Biochemist: How does the starting nanobody sit on its target, a DNA primase/polymerase bifunctional N-terminal domain-containing protein from Actinomycetes?

Target: MGYAVNGHHNIGFVLGDGFACIDLDHCLDGGRPNDAASEFLKSYPKHYIEISPSGDGLHIWGTADEGPGTRRIENGLSVERYTTGRYITVTGRVFQPGNLLPL

Starting binder: EVQLVESGGGLVQPGGSLRLSCAASGFTVSSDYMHWVRQAPGKGLEWIGRINKKGRTAYAPSLKSLVTISRDNSKNTLYLQMNSLRAEDTATYYCVRAFFIPLLYRGDHWGQGTTVTVSS

This is the structural model for those sequences.
Amino acid sequence: MGYAVNGHHNIGFVLGDGFACIDLDHCLDGGRPNDAASEFLKSYPKHYIEISPSGDGLHIWGTADEGPGTRRIENGLSVERYTTGRYITVTGRVFQPGNLLPL
Amino acid sequence: EVQLVESGGGLVQPGGSLRLSCAASGFTVSSDYMHWVRQAPGKGLEWIGRINKKGRTAYAPSLKSLVTISRDNSKNTLYLQMNSLRAEDTATYYCVRAFFIPLLYRGDHWGQGTTVTVSS
Repeated sequence: MGYAVNGHHNIGFVLGDGFACIDLDHCLDGGRPNDAASEFLKSYPKHYIEISPSGDGLHIWGTADEGPGTRRIENGLSVERYTTGRYITVTGRVFQPGNLLPL
Repeated sequence: EVQLVESGGGLVQPGGSLRLSCAASGFTVSSDYMHWVRQAPGKGLEWIGRINKKGRTAYAPSLKSLVTISRDNSKNTLYLQMNSLRAEDTATYYCVRAFFIPLLYRGDHWGQGTTVTVSS
């Protein structure tokens, strides 16, 4: 379909109604994903991904049915997934151009 | 052809209220996500909120207590009620048929906008 036309747009957006986000925390070193994140990202090759506001994490944007948020450690990687209730800034700091695809 | 026409903008005093309208044609307003977005002079776009197909709403937290989105399916019209208006609410207001505003999708459609000026 399409993908984000980034710039320095800081548009906030509330999750829910199908909008979802995976938050990978502390997974970048000098802007490069660590080994765990690199492996994790292989499942998301066409998804829209931004560098998080902190600069050391990633937001994978996509779609999902609403449910409780989850948090887990996967191979040392902090993986959080939210499908409702959060206001998240779309920073425009594109890590990977792409689309909102199922998560 | 899909068209969205906003109206109801104008000059209003601080503390006042205003209801904006968005008349839709070429589609049924309840068949898609509908959003209100605004752009203040010299600023970037700001998402105000949405209404989904079932009529559930979500709002930017800073505006949640000040705005209400509704629709009248018999008139195929979307509304934005704004209360306790402040100078910083001065902007052009757009209604938008879109899934995810920061991305461009085929089928996204923006109205022309209606301008609200909040001034003494």

Structural biologist: Every structure and binding verdict here is predicted rather than measured. Numbering runs sequentially along each chain, and residues are the binder's unless called the target's.

In CDR2, R50 and R56 form salt bridges with target D17, and N52 hydrogen-bonds to it. Framework W47 lies against target I11, F13, V14 and Y87, while F99 and F100 in CDR3 cover target F19 and L100.

Biochemist: I101 in CDR3 grazes target F13. Would you keep the I101P mutant or drop it?

Structural biologist: Keep it; predicted binding improves, so it becomes the parent. Proline settles against target F13, although R56 loses its bridge to target E66. The ring may stiffen the loop in a useful shape.

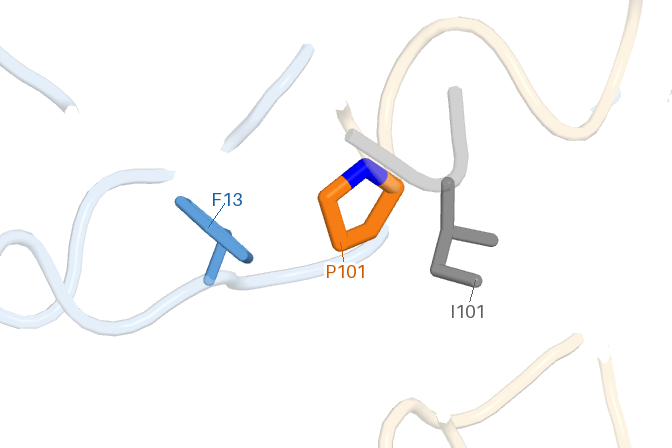
I101P beside target F13, with the old side chain gray, the new one orange and the target blue. These views use one predicted model apiece and draw its polar contacts as dashes; the text counts only contacts that most of the models share.

Biochemist: F99 rests on target F19 and L100. Any binding benefit from F99Q?

Structural biologist: No predicted benefit, no harm, so the parent stays. Glutamine finds no lasting partner, but W47 and L103 gain contacts and R56 regains target E66, which may compensate.

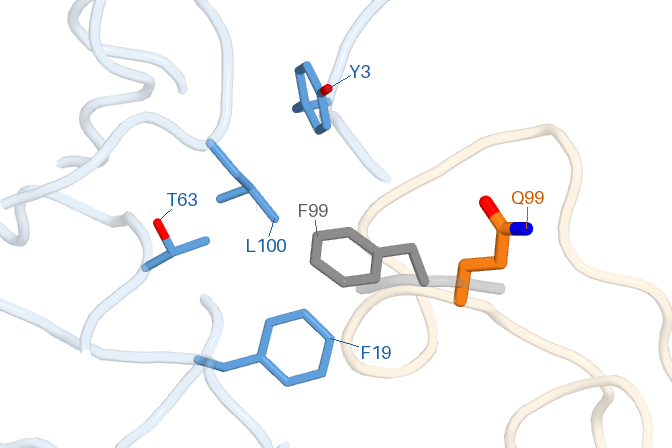
F99Q with target F19, T63 and L100.

Biochemist: N52 hydrogen-bonds to target D17, and R106 in CDR3 brushes target G2 and Y3. Does N52D+R106K hold on as well as the parent?

Structural biologist: No, it is predicted to hold on less well. The binder shifts, K106 makes no stable contact, and D52 sits near target D17. Repulsion between those carboxylates is plausible, though neither substitution is isolated.

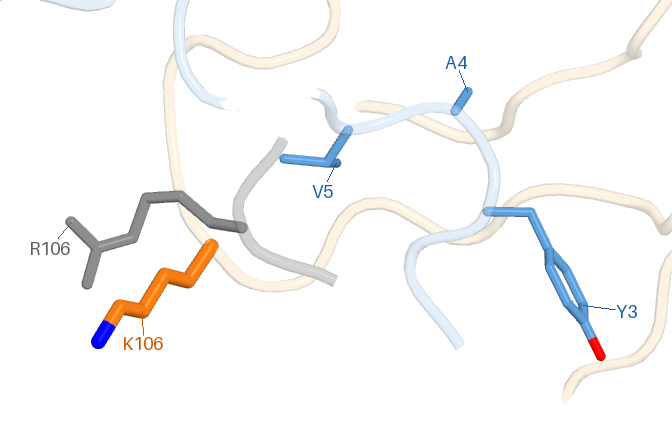
R106K with target Y3, A4 and V5.

Biochemist: In CDR3, L104 has no regular partner, Y105 skims target A4, N6 and H8, and R106 skims target G2 and Y3. Tell me whether L104G+Y105F+R106G affects binding.

Structural biologist: It seems to: modelled binding improves, and this is the new parent. The binder repositions, F105 meets target L100 and R56 bridges to target E66, while P101 leaves target F13. The glycines may let the loop turn to seat the phenylalanine, but the credit belongs to the set.

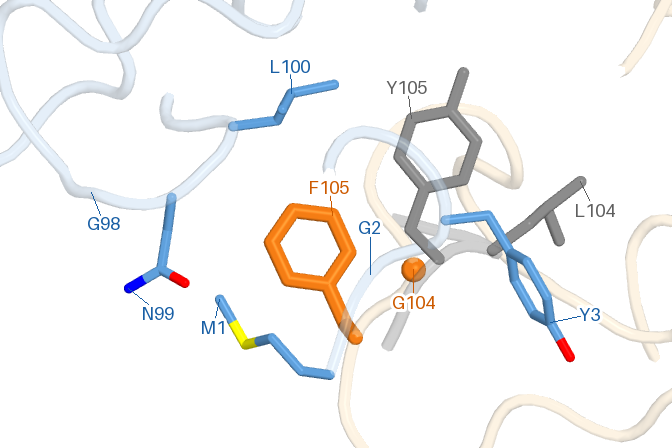
Y105F and L104G near target Y3 and L100, with the old binder overlaid on the new pose.

Biochemist: R56 pairs with target D17 and E66. How does R56N change affinity?

Structural biologist: It is predicted to lower it sharply, and no reliable placement emerges. Short, neutral asparagine presumably cannot replace a long cation between these acids.

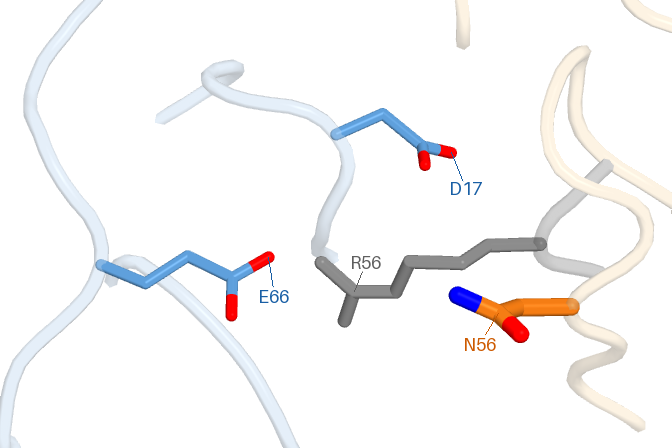
R56N with target D17 and E66.

Biochemist: Y33 in CDR1 lies against target D17, while D108 in CDR3 has no consistent contact. Is Y33F+D108N harmful or helpful to the complex?

Structural biologist: Harmful, by prediction. F33 still meets target D17, and N108 just reaches target Y3. These contacts don't explain the decline.

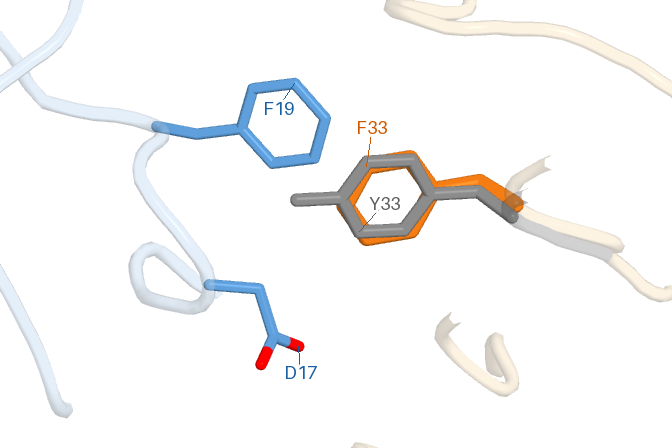
Y33F with target D17 and F19.

Biochemist: F100 sits against target L100. Would you keep F100E or drop it?

Structural biologist: Drop it; computed binding suffers badly. Glutamate still reaches target L100, but the binder moves and R56 loses its bridge to target D17. A charge is probably costly on this hydrophobic surface.

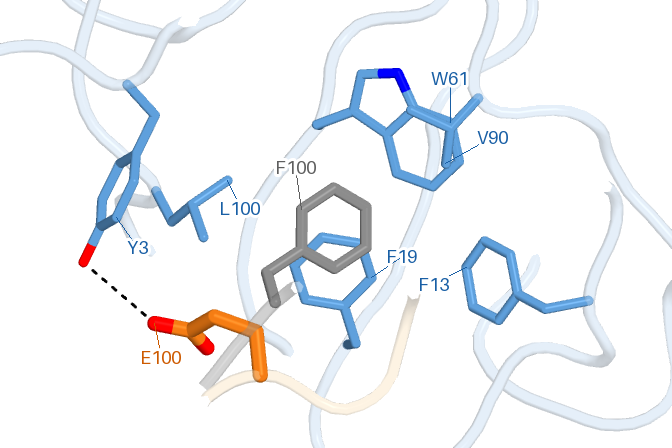
F100E with target F13, F19, W61 and L100.

Biochemist: A58 in CDR2 contacts target V14, and G104 has no fixed partner. Any benefit from A58V+G104L?

Structural biologist: None; it's a predicted liability. V58 stays on target V14 and L104 reaches target Y48, E50 and V90, but framework L45 comes off target I11. The added bulk may push the binder into a poorer fit.

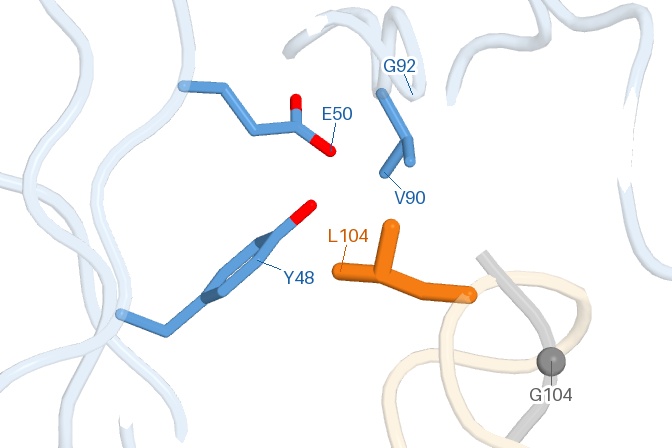
G104L near target Y48, E50 and V90, with the old binder overlaid on the new pose.

Biochemist: R50 hydrogen-bonds to the backbone of target V14 and pairs with target D17. Does R50K hold on as well?

Structural biologist: No, far less well in the model. Lysine keeps both interactions, but the binder shifts, breaking the N52 hydrogen bond and R56 bridge to target D17. Arginine's broad guanidinium group may set a geometry that charge alone cannot.

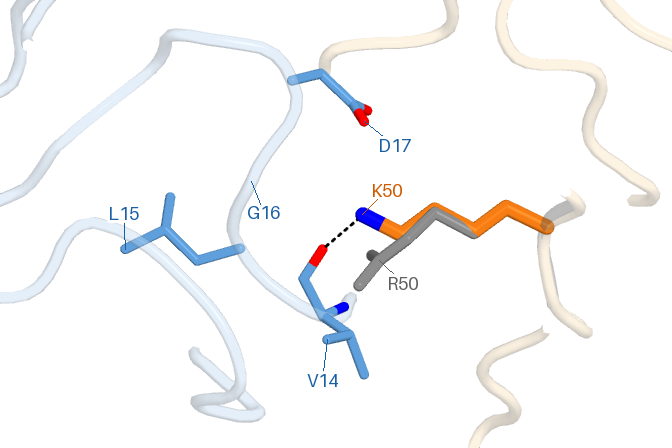
R50K near target V14 and D17, with the old binder overlaid on the new pose.

Biochemist: Besides those R50 contacts, L103 in CDR3 grazes target V90, while G104 stays mostly clear. Tell me whether R50L+L103G+G104Q affects binding.

Structural biologist: It seems to: predicted binding weakens greatly, with no trustworthy arrangement. Leucine cannot supply arginine's polar bonds, a likely cost, though the loop substitutions may contribute.

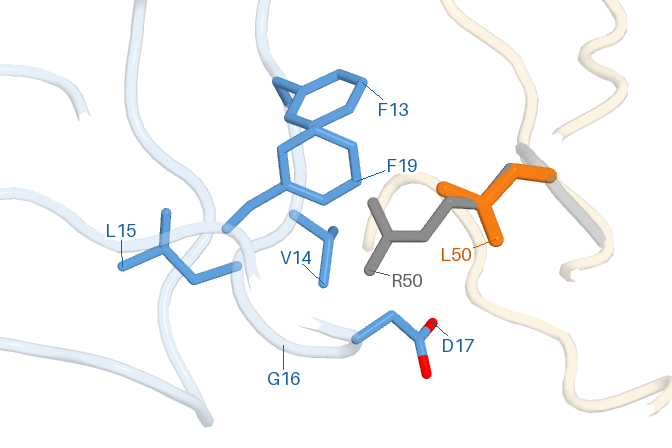
R50L near target V14, G16 and D17, with the mutant overlaid on the parent's pose.

Biochemist: Y33 touches target D17, F100 target L100, and P102 in CDR3 target F13. How does Y33E+F100V+P102F change affinity?

Structural biologist: Expected affinity falls steeply, and the binder's position is uncertain. An acid near target D17 and reshaped hydrophobic packing could each be responsible.

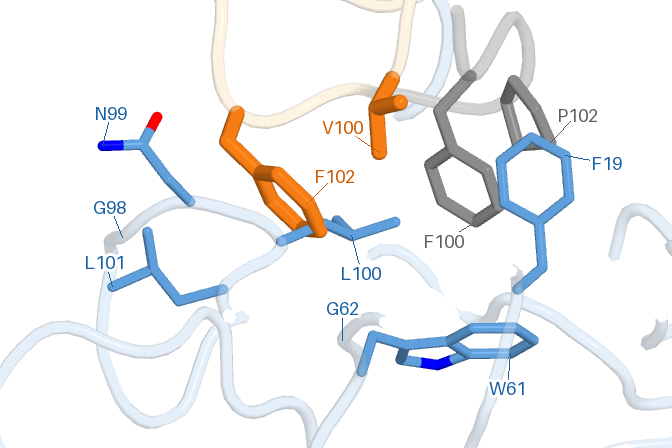
P102F and F100V near target F19, W61 and L100, with the mutant overlaid on the parent's pose.

Biochemist: N52 bonds to target D17, P102 meets target F13, and G104 lacks a partner. Is N52K+P102L+G104E harmful or helpful?

Structural biologist: Very harmful, as computed, with no dependable docking. Losing asparagine's hydrogen bond may matter, but I can't separate that from the CDR3 changes.

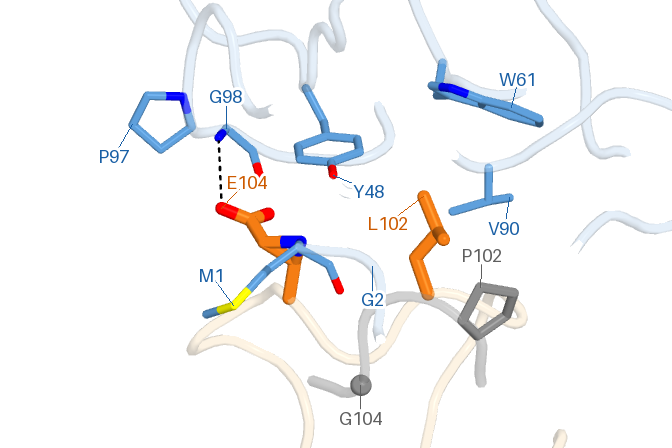
P102L and G104E with target Y48, W61 and V90.

Biochemist: Y33 and N52 both contact target D17, unlike the unengaged G104. Keep or drop Y33F+N52H+G104Y?

Structural biologist: Drop it; predicted binding suffers. F33 touches target D17 and F19, H52 meets target D17 without the hydrogen bond, and Y104 brushes target G92 and V94. A shift also takes P102 off target F13 and F105 off target L100. Those losses probably outweigh the gains.

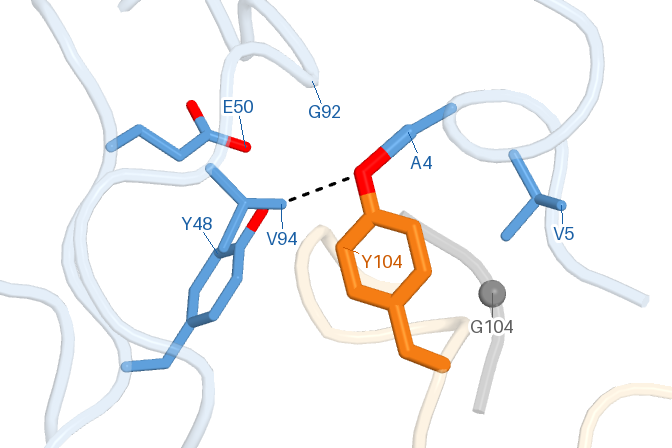
G104Y near target G92 and V94, with the old binder overlaid on the new pose.

Biochemist: P102 rests on target F13, L103 skims target V90, and G104 holds nothing steadily. Any benefit from P102S+L103S+G104S?

Structural biologist: None; it's a major liability in the prediction. The serines lie by target G98 and N99, with S104 hydrogen-bonding to the latter, and A58 leaves target V14. That bond apparently cannot repay the loss of nonpolar side chains.

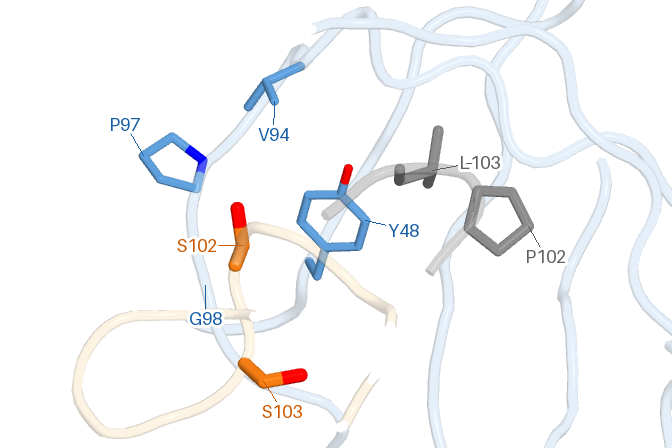
P102S and L103S near target P97 and G98, with the old binder overlaid on the new pose.

Biochemist: L103 has that light contact with target V90. Does L103N alone hold on as well as the parent?

Structural biologist: No, its predicted hold is much weaker, and the model cannot place it reliably. So slight a contact doesn't explain this; perhaps leucine supports the loop's shape or shields nonpolar surface.

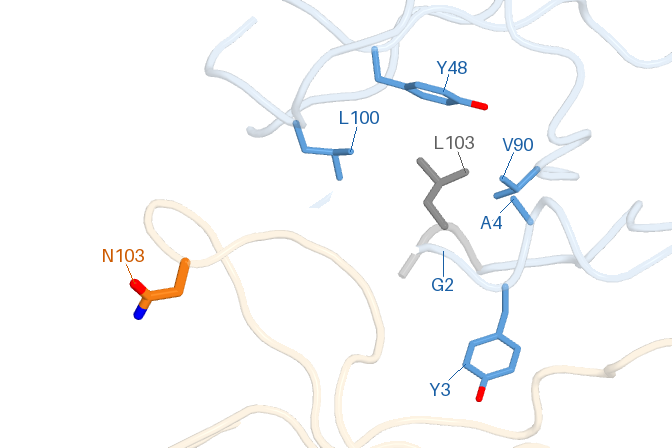
L103N near target Y3, Y48 and V90, with the mutant overlaid on the parent's pose.

Biochemist: N52 bonds to target D17, F99 now lacks a stable contact, and L103 brushes target V90. Tell me whether N52E+F99N+L103Y affects binding.

Structural biologist: It seems to: computed binding weakens severely, leaving no credible orientation. Glutamate may repel target D17, and replacing L103 may add to the cost.

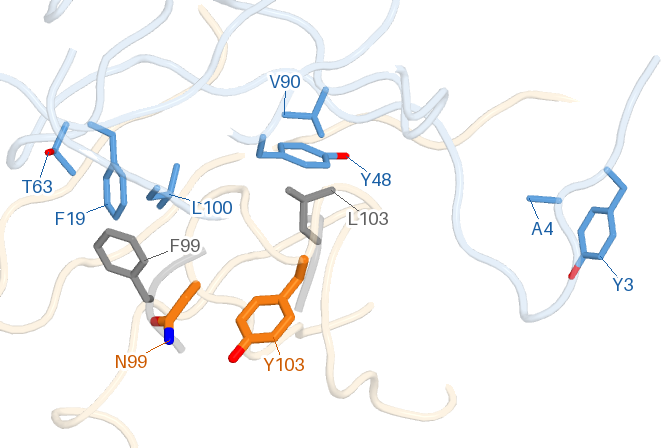
L103Y and F99N with target F19, V90 and L100.

Biochemist: H35 in CDR1 and G104 have no persistent contacts, while F100 meets target L100. How does H35W+F100M+G104F change affinity?

Structural biologist: It probably lowers it, going by the model. W35 grazes target I11, M100 lies on target F13 and F19, and F104 finds no partner. L45 loses target I11 and A58 loses target V14, so the larger rings may unseat the binder.

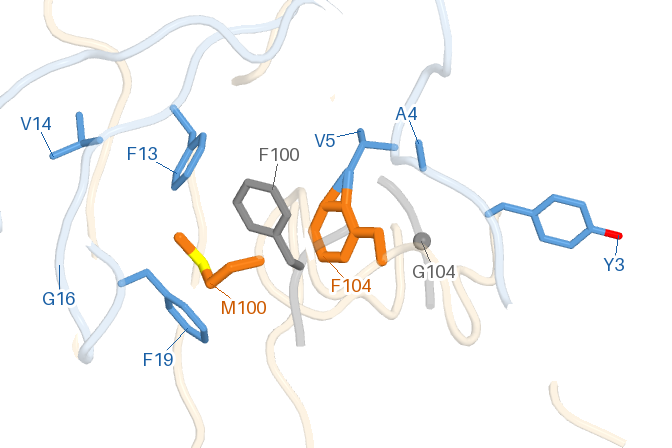
G104F and F100M with target Y3, F13 and F19.

Biochemist: Y33 lies on target D17, and P102 on target F13. Is Y33F+P102I harmful or helpful?

Structural biologist: Helpful, by prediction, and it becomes the parent. F33 keeps target D17, while I102 spans target F13 and F19. As the binder resettles, L45 gains target V5 and H8, and the L103 backbone hydrogen-bonds to target Y3. Isoleucine plausibly fills the aromatic patch better, though neither substitution appears alone.

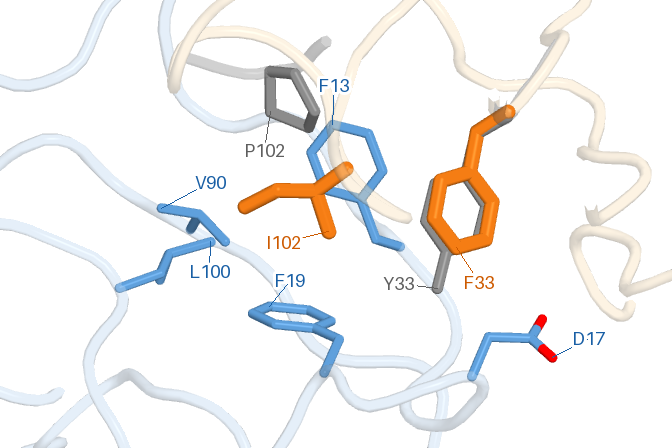
P102I and Y33F near target F13, D17 and F19, with the old binder overlaid on the new pose.

Biochemist: Which design is best overall?

Structural biologist: The one carrying Y33F+I101P+P102I+L104G+Y105F+R106G. Its predicted binding is far better than the starting design's, and its interface is modelled with confidence.

Final binder: EVQLVESGGGLVQPGGSLRLSCAASGFTVSSDFMHWVRQAPGKGLEWIGRINKKGRTAYAPSLKSLVTISRDNSKNTLYLQMNSLRAEDTATYYCVRAFFPILGFGGDHWGQGTTVTVSS

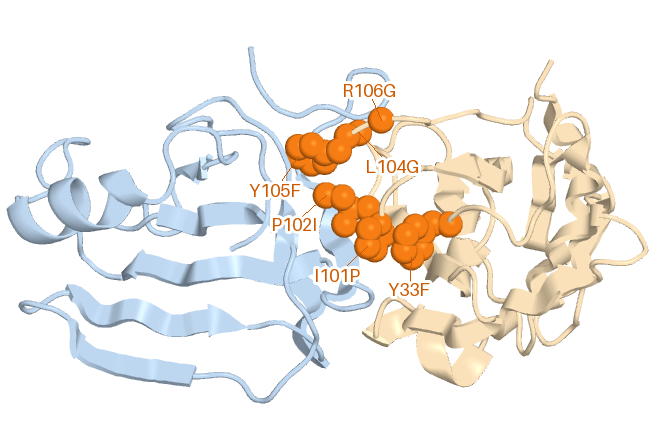
The final complex, with the target pale blue, the binder pale orange and side chains that differ from the start as orange spheres.

Biochemist: What does this target want from a binder?

Structural biologist: The predictions favor a precise polar grip on target D17: arginine at 50, also bonding to the target backbone, hydrogen-bonding asparagine at 52, and arginine at 56, also reaching target E66. Alongside it, L45, W47 and the small A58 cover the target strand from I11 to V14.

In CDR3 they favor nonpolar side chains: F100 and F105 against target L100, and P101, I102 and L103 across target F13 and F19, with glycines at 104 and 106. Position 99 looks more tolerant.

They disfavor replacing either arginine, even with lysine at 50, and putting an acid at 100 or a polar residue at 103. Acids near target D17 and larger residues at 104 also look worth avoiding, although that evidence comes only from combined substitutions.